# Changing a minibinder against 3-hydroxyacyl-[acyl-carrier-protein] dehydratase

The target is 3-hydroxyacyl-[acyl-carrier-protein] dehydratase from Micromonosporaceae.

Target sequence: MDESGLTARAEVIADPNDPVFTGHYPGFPVLPGAFVLEFADQAVRRWLGDEQARLVAVERARFLQPVYPGDHLQLDLVLTPSEDGLRSTTSVSTSAGPVAEIRLRHATGVLA

Starting binder sequence: MPPPPDEGFDPEIYRALAAKFLRYMVNYRFEDREEAIRQALQMFGGPPHPMPPAARRLAEQYGEALYDYQRRRR

Here is the predicted structure of the unmutated complex.
Amino acid sequence: MDESGLTARAEVIADPNDPVFTGHYPGFPVLPGAFVLEFADQAVRRWLGDEQARLVAVERARFLQPVYPGDHLQLDLVLTPSEDGLRSTTSVSTSAGPVAEIRLRHATGVLA
Amino acid sequence: MPPPPDEGFDPEIYRALAAKFLRYMVNYRFEDREEAIRQALQMFGGPPHPMPPAARRLAEQYGEALYDYQRRRR
């Protein structure tokens, strides 16, 4: 089955000054998985040019390796049409390898 | 590396994590209760690794609660 989607790439830095690292965890900071998922959501919204695009499903969320303060995250997006607007698969990596695989569906507010 | 103690547990940070968990994972289709708990642990913590006991228990409670909520929403 052919994918007729597009590919895109984004880069996000895990801000070493983010307050989350003070409490998660003292002595060994690790970025929570929820933040990585949020990065994927934000990258898709930015690609769409529509911050009002509504997330309608999280179809996959796998977290493979920790993310540490200052890590550079590369997000490789594969974007395809869906009944609700757009499906995206985000492969997240750092220089140390794969970090997460996240699949999302967004309803596009531009079409409403 | 040993799990961190509960010392330094910041309820404000974990309240914010719970809010993100609920926002995103209400849209996730859990196959069973164990997956809901595993996903909550990953959303609150990350890949499998030691967590402070209170943080782990909170994540597990949120995973179970969301699973039960979704089952009632048919």

The structures are computed, and every effect reflects a model's assessment of the interface rather than a measurement.

## 1. Phe44Val

Phe44Val, in the binder's second helix, lowers predicted affinity, so the starting sequence remains the working design. Both residues hydrogen bond to target His24 through their backbone. Farther away, binder Tyr24 loses its hydrogen bond to target Asp41. The phenyl ring may support the binder's shape in a way that the smaller valine cannot.

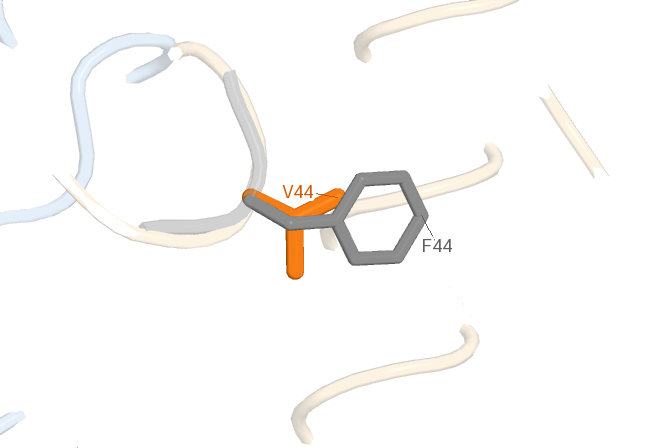
Phe44Val, with no target residue near enough to draw; close-ups show the old side chain in gray, the new in orange and target residues in blue. Each close-up shows one of several predicted models, with close polar atoms joined by dashes; some don't hold up in repeat predictions, and the text doesn't count them.

## 2. Asn27Phe and Gln39Asp

With Asn27Phe in the loop after the first helix and Gln39Asp in the second helix, predicted binding is much weaker. Phe27 keeps the asparagine's contacts with target Val56, Ala57 and Val58, whereas Asp39 loses the glutamine's hydrogen bond to the backbone of target Ala61. A short, charged side chain may suit that strand poorly, though neither change is tested alone.

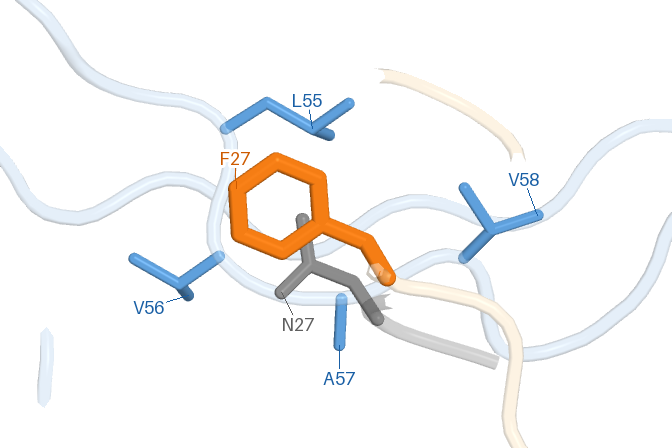
Asn27Phe beside target Leu55, Val56, Ala57 and Val58.

## 3. Tyr28Met and Pro52Ala

The loop changes Tyr28Met and Pro52Ala have a negative predicted effect. Tyr28 lies against target Val58 and Arg60, while methionine reaches only Val58. Ala52 gives up most of the proline's contact with target Tyr25. Both changes remove a ring that provides packing surface, so either could be responsible.

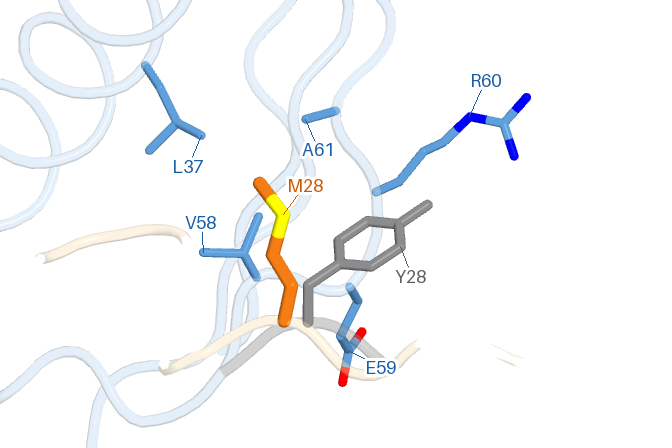
Tyr28Met with target Leu37 and Val58 through Ala61.

## 4. Phe44Tyr

Predicted affinity is far lower with Phe44Tyr. The backbone hydrogen bond to target His24 survives, although binder Tyr14 no longer rests against that histidine. The contacts hardly explain so large a drop; perhaps the space around the ring cannot accommodate an added polar hydroxyl.

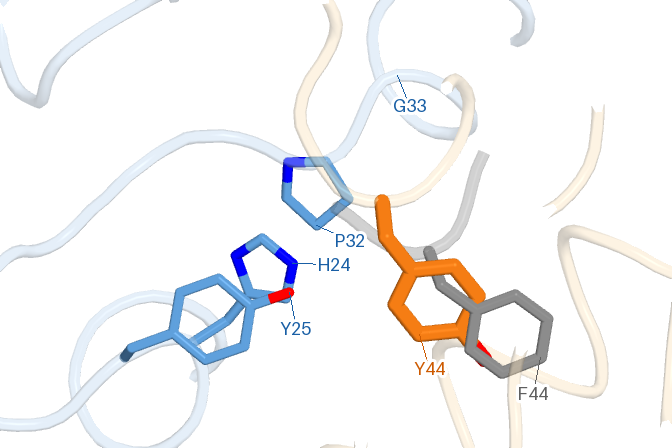
Phe44Tyr among target His24, Tyr25, Pro32 and Gly33.

## 5. Tyr28Pro

Tyr28Pro makes predicted binding much weaker. Packing against target Val58 and Arg60 disappears, and neighbouring binder Asn27 loses its backbone pairing with Val58, bonding to the backbone of target Val56 instead. Proline restricts backbone geometry and probably bends this loop out of register with the target strand.

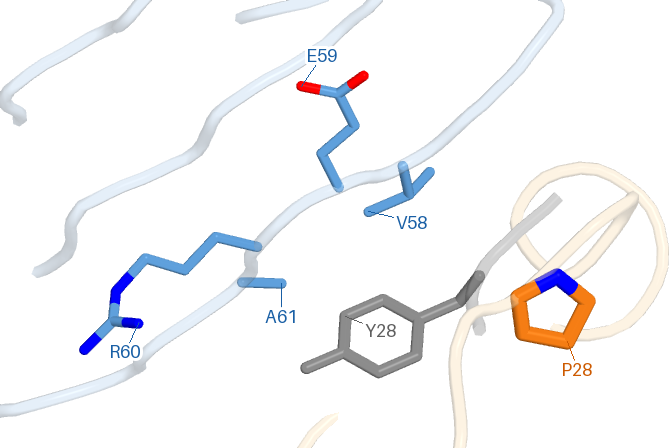
Tyr28Pro alongside target Val58, Glu59, Arg60 and Ala61.

## 6. His49Ile

His49Ile, in the loop after the second helix, raises predicted affinity and enters the working design. Histidine packs against and hydrogen bonds to target Tyr25; isoleucine instead meets target Phe28 and Pro66, nonpolar partners that plausibly suit it well. Nearby, binder Gly45 gains a backbone hydrogen bond with target Gly33, although binder Gln39 and Gln42 lose their bonds to target Ala61 and Phe63.

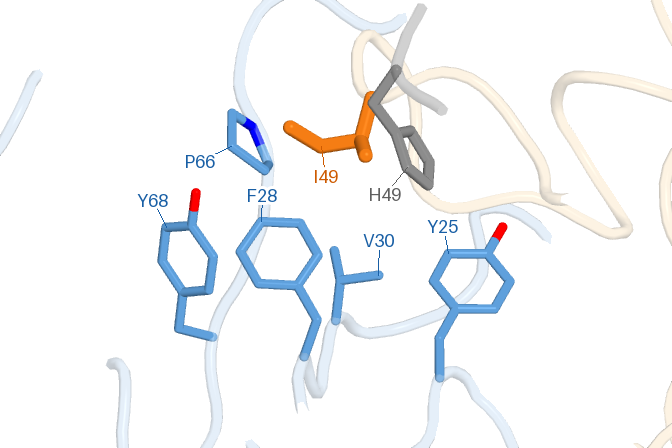
His49Ile with target Tyr25, Phe28, Val30, Pro66 and Tyr68.

## 7. Tyr14Trp and Lys20Arg

Together, Tyr14Trp and Lys20Arg in the first helix have a strongly negative predicted effect. Trp14 loses the tyrosine's contact with target His24 and only grazes target Tyr25. Arg20 preserves the salt bridge to target Glu38 and the packing against Ala34 and Phe35. That casts suspicion on the bulky tryptophan, but the pair cannot be separated here.

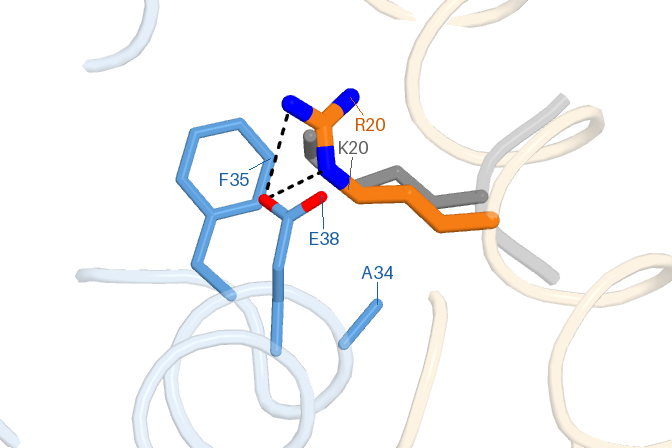
Lys20Arg next to target Ala34, Phe35 and Glu38.

## 8. Glu7Lys and Tyr28Phe

The variant carrying the loop changes Glu7Lys and Tyr28Phe has weaker predicted binding. Position 7 only brushes target Pro26 with either charge. Phe28 retains little of the tyrosine's contact with target Val58, so the hydroxyl may help position the ring, though the charge reversal could also contribute.

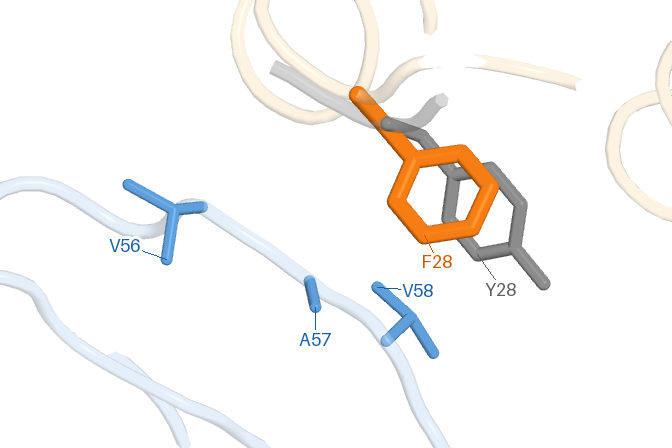
Tyr28Phe near target Val56, Ala57 and Val58, with the old binder laid onto the new pose.

## 9. Ile13Phe

In the first helix, Ile13Phe gives lower predicted affinity. Phenylalanine keeps the isoleucine's contacts with target Val20 and Gly23 and adds one with His24. No contact is lost elsewhere, so the contacts do not explain the decline.

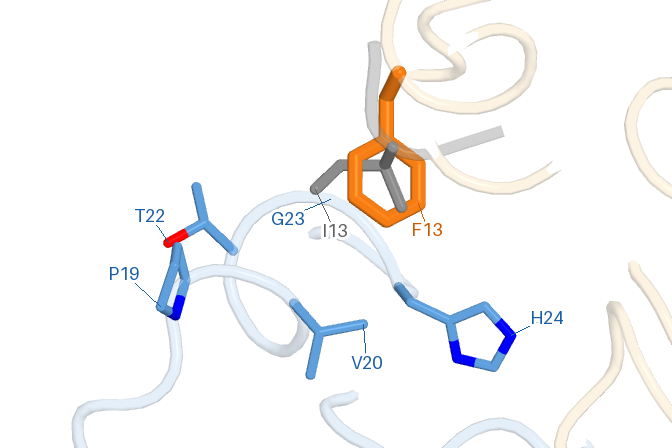
Ile13Phe beside target Pro19, Val20, Thr22, Gly23 and His24.

## 10. Gln39His

The predicted effect of Gln39His is negative. In the working design, glutamine now makes only marginal contact with target Ala61, and the polar histidine ring does no more. Binder Pro4 also parts from target Phe28, but there is no clear local cause for the result.

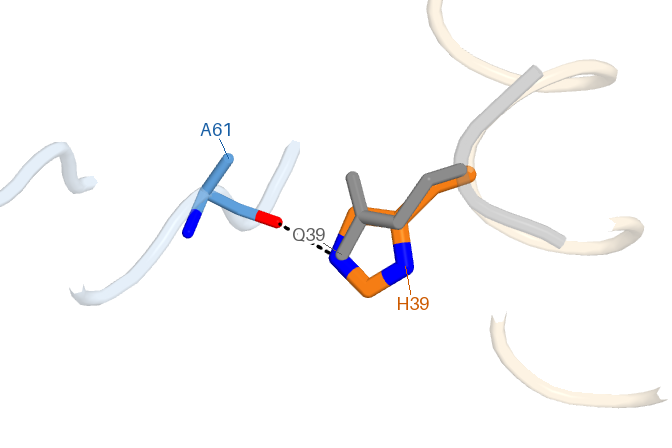
Gln39His near target Ala61.

## 11. Met51Trp

Predicted binding becomes far weaker with the loop change Met51Trp. Neither side chain does more than skim target Tyr25, but binder Pro4, Pro48 and Ile49 lose contacts with target Phe28, Leu64 and Pro66, respectively. The large indole may displace the surrounding loops while adding no useful packing of its own.

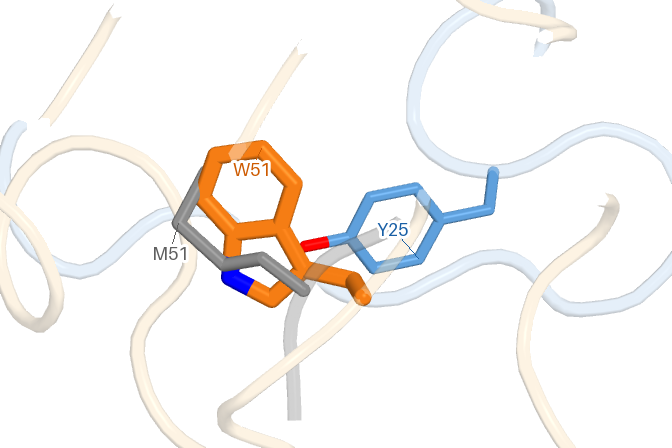
Met51Trp beside target Tyr25.

## 12. Met43Val

Met43Val, in the second helix, leaves predicted affinity about unchanged, and the working design keeps methionine. Valine meets the same target residues, Ala34, Leu37 and Phe63, retains the backbone hydrogen bond to Ala34 and adds one to Gly33. This hydrophobic patch appears able to accept a shorter side chain.

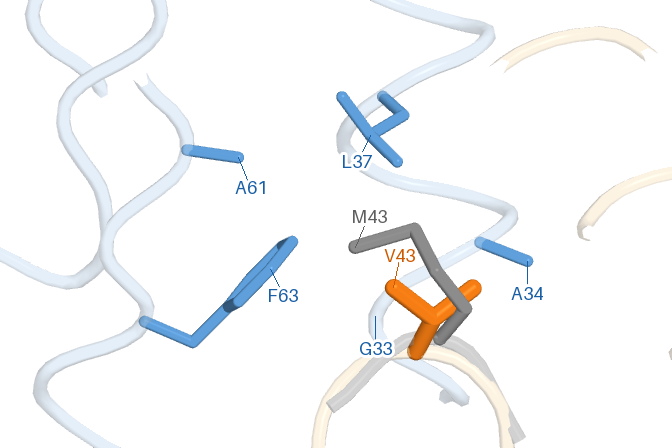
Met43Val with target Gly33, Ala34, Leu37, Ala61 and Phe63.

## 13. Ile13Phe and Gly46Ser

Combining Ile13Phe with the loop change Gly46Ser strengthens predicted binding, and both are carried forward. Phe13 again adds contact with target His24. Where glycine only hovers near the target loops, Ser46 settles against target Val30 and hydrogen bonds to the backbone of Leu31. Since Ile13Phe alone is unfavourable in the same background, the small polar serine is the likely source of the gain, either by itself or in concert with Phe13.

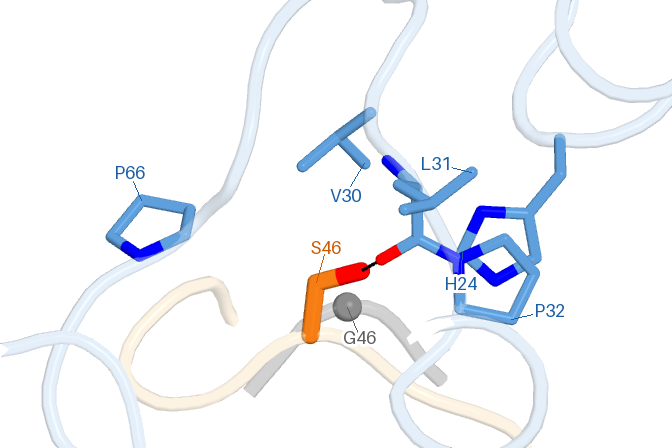
Gly46Ser among target His24, Val30, Leu31, Pro32 and Pro66.

## 14. Tyr28Val

Predicted affinity is lower after Tyr28Val. Valine contacts the whole target stretch from Leu55 to Val58, where tyrosine meets just Val58. However, binder Arg23 loses a salt bridge to target Glu38, and binder Gln42 loses its recently regained hydrogen bond to target Phe63. Fitting the smaller residue against the strand may shift the binder at the expense of these polar contacts.

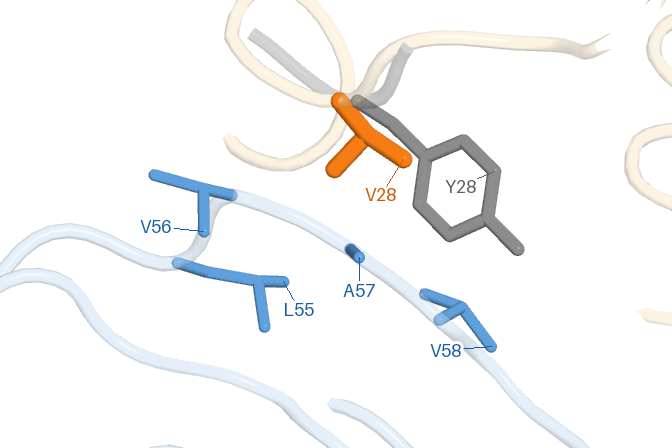
Tyr28Val along target Leu55 through Val58, with the old binder laid onto the new pose.

## 15. Gly8Trp and Met43Leu

Gly8Trp, in the N-terminal loop, and Met43Leu together weaken predicted binding. Glycine scarcely reaches target Pro26, whereas tryptophan spreads across target Tyr25 to Phe28, and binder Pro4 loses its place on Phe28. Leu43 reproduces the methionine's contacts. Tryptophan may compete with Pro4, or leucine may fit less well; this variant cannot tell us which.

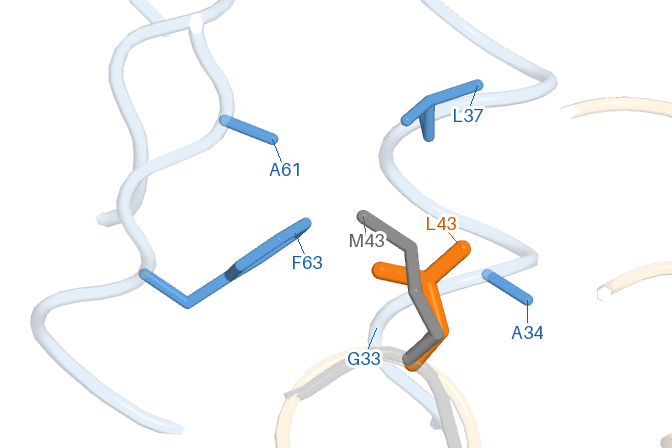
Met43Leu with target Gly33, Ala34, Leu37, Ala61 and Phe63.

## 16. Tyr24Arg

For Tyr24Arg, in the first helix, the predicted effect is negative. Tyrosine lies against target Leu37, Glu38, Asp41 and Leu55 and hydrogen bonds to Asp41. Arginine keeps only the Glu38 contact and forms no salt bridge. Despite its acidic residues, this site seems to prefer a ring that covers the leucines while presenting a hydroxyl.

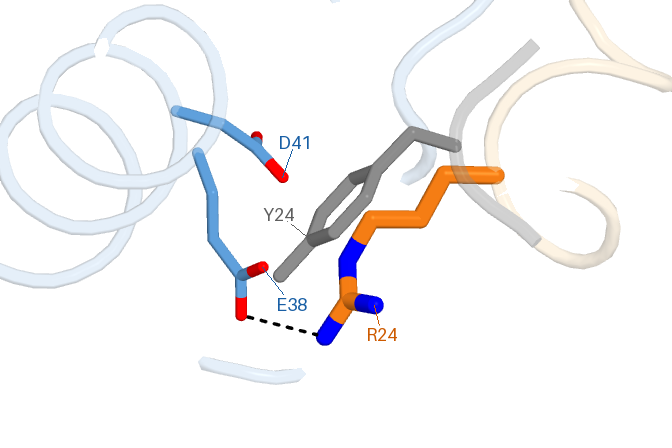
Tyr24Arg near target Glu38 and Asp41, with the old binder laid onto the new pose.

## 17. Gly45Leu and Pro47Leu

Gly45Leu and Pro47Leu, flanking binder Ser46, give much lower predicted affinity. Position 45 trades its backbone hydrogen bond with target Gly33 for contact with Tyr25, and position 47 moves from target Phe63 to Gln65 and Pro66. Glycine permits unusual backbone angles and proline limits them, so replacing both probably reshapes the loop.

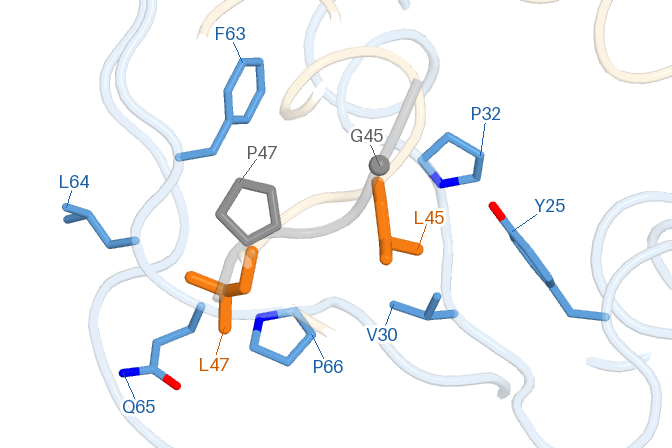
Gly45Leu and Pro47Leu with target Tyr25, Val30, Pro32 and Phe63 through Pro66.

## 18. Gln39Met

Gln39Met has a positive predicted effect and joins the working design. Methionine packs against target Ala61, which glutamine hardly reaches. Elsewhere, binder Asn27 gains a hydrogen bond to the backbone of target Val56, while binder Gln42 loses one to Ala61. A flexible, nonpolar side chain plausibly suits the alanine, consistent with neither histidine nor aspartate making firm contact there.

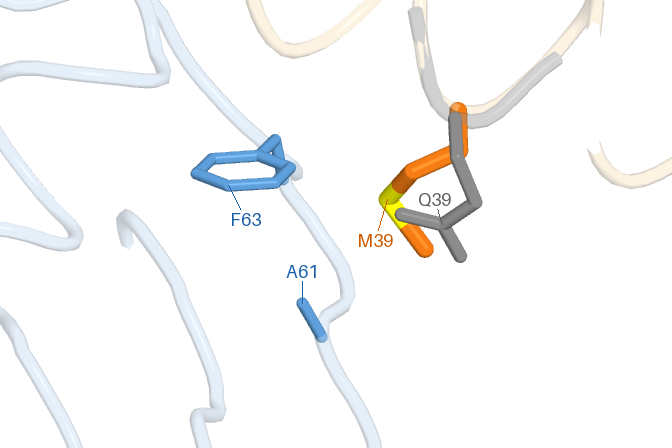
Gln39Met beside target Ala61 and Phe63.

## 19. Ile49Ala

Ile49Ala weakens predicted binding, so isoleucine stays. Alanine still touches target Phe28 but no longer reaches Pro66, and binder Gln42 and Pro47 lose interactions with target Phe63. Position 49 appears to need enough hydrophobic bulk to bridge the two target loops.

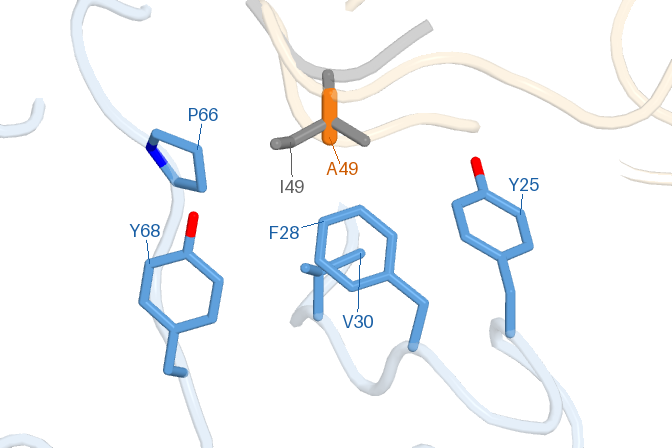
Ile49Ala with target Tyr25, Phe28, Val30, Pro66 and Tyr68.

## What this target wants from a binder

The best design overall carries Ile13Phe, Gln39Met, Gly46Ser and His49Ile. Its predicted binding is much stronger than that of the starting design, and its interface is modelled with confidence.

Final binder sequence: MPPPPDEGFDPEFYRALAAKFLRYMVNYRFEDREEAIRMALQMFGSPPIPMPPAARRLAEQYGEALYDYQRRRR

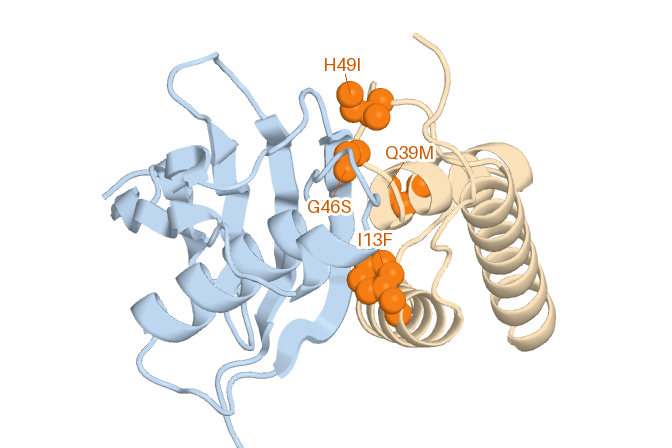
The whole final complex, with the target in pale blue, the binder in pale orange and side chains that differ from the start as orange spheres.

On the binder's first helix, the predictions favour Tyr24, with its ring on target Leu37 and Leu55 and its hydrogen bond to Asp41. Beside it, binder Lys20 pairs with target Glu38, and binder Leu17 covers target Pro32 and Phe35. Binder Phe13 meets target Val20 and His24, but appears in an improved variant only alongside Ser46.

Along the target strand, the favoured binder residues are tyrosine at 28 and a flexible, nonpolar methionine at 39. Position 43 supplies hydrophobic packing against target Ala34, Leu37 and Phe63, with methionine and valine about equal, while position 44 does best as phenylalanine. In the following loop, the predictions favour a small hydrogen-bonding residue at 46 for the backbone of target Leu31, framed by binder Gly45 and Pro47, and a sizeable aliphatic residue at 49 spanning target Phe28 and Pro66.

The predictions argue most strongly against proline at binder position 28, tyrosine at 44 and tryptophan at 51, and against the pairs Asn27Phe with Gln39Asp, Tyr14Trp with Lys20Arg, and Gly45Leu with Pro47Leu. They also caution against choosing a side chain simply because it touches more of the target: valine at 28 does so, yet polar contacts elsewhere are lost and predicted affinity falls.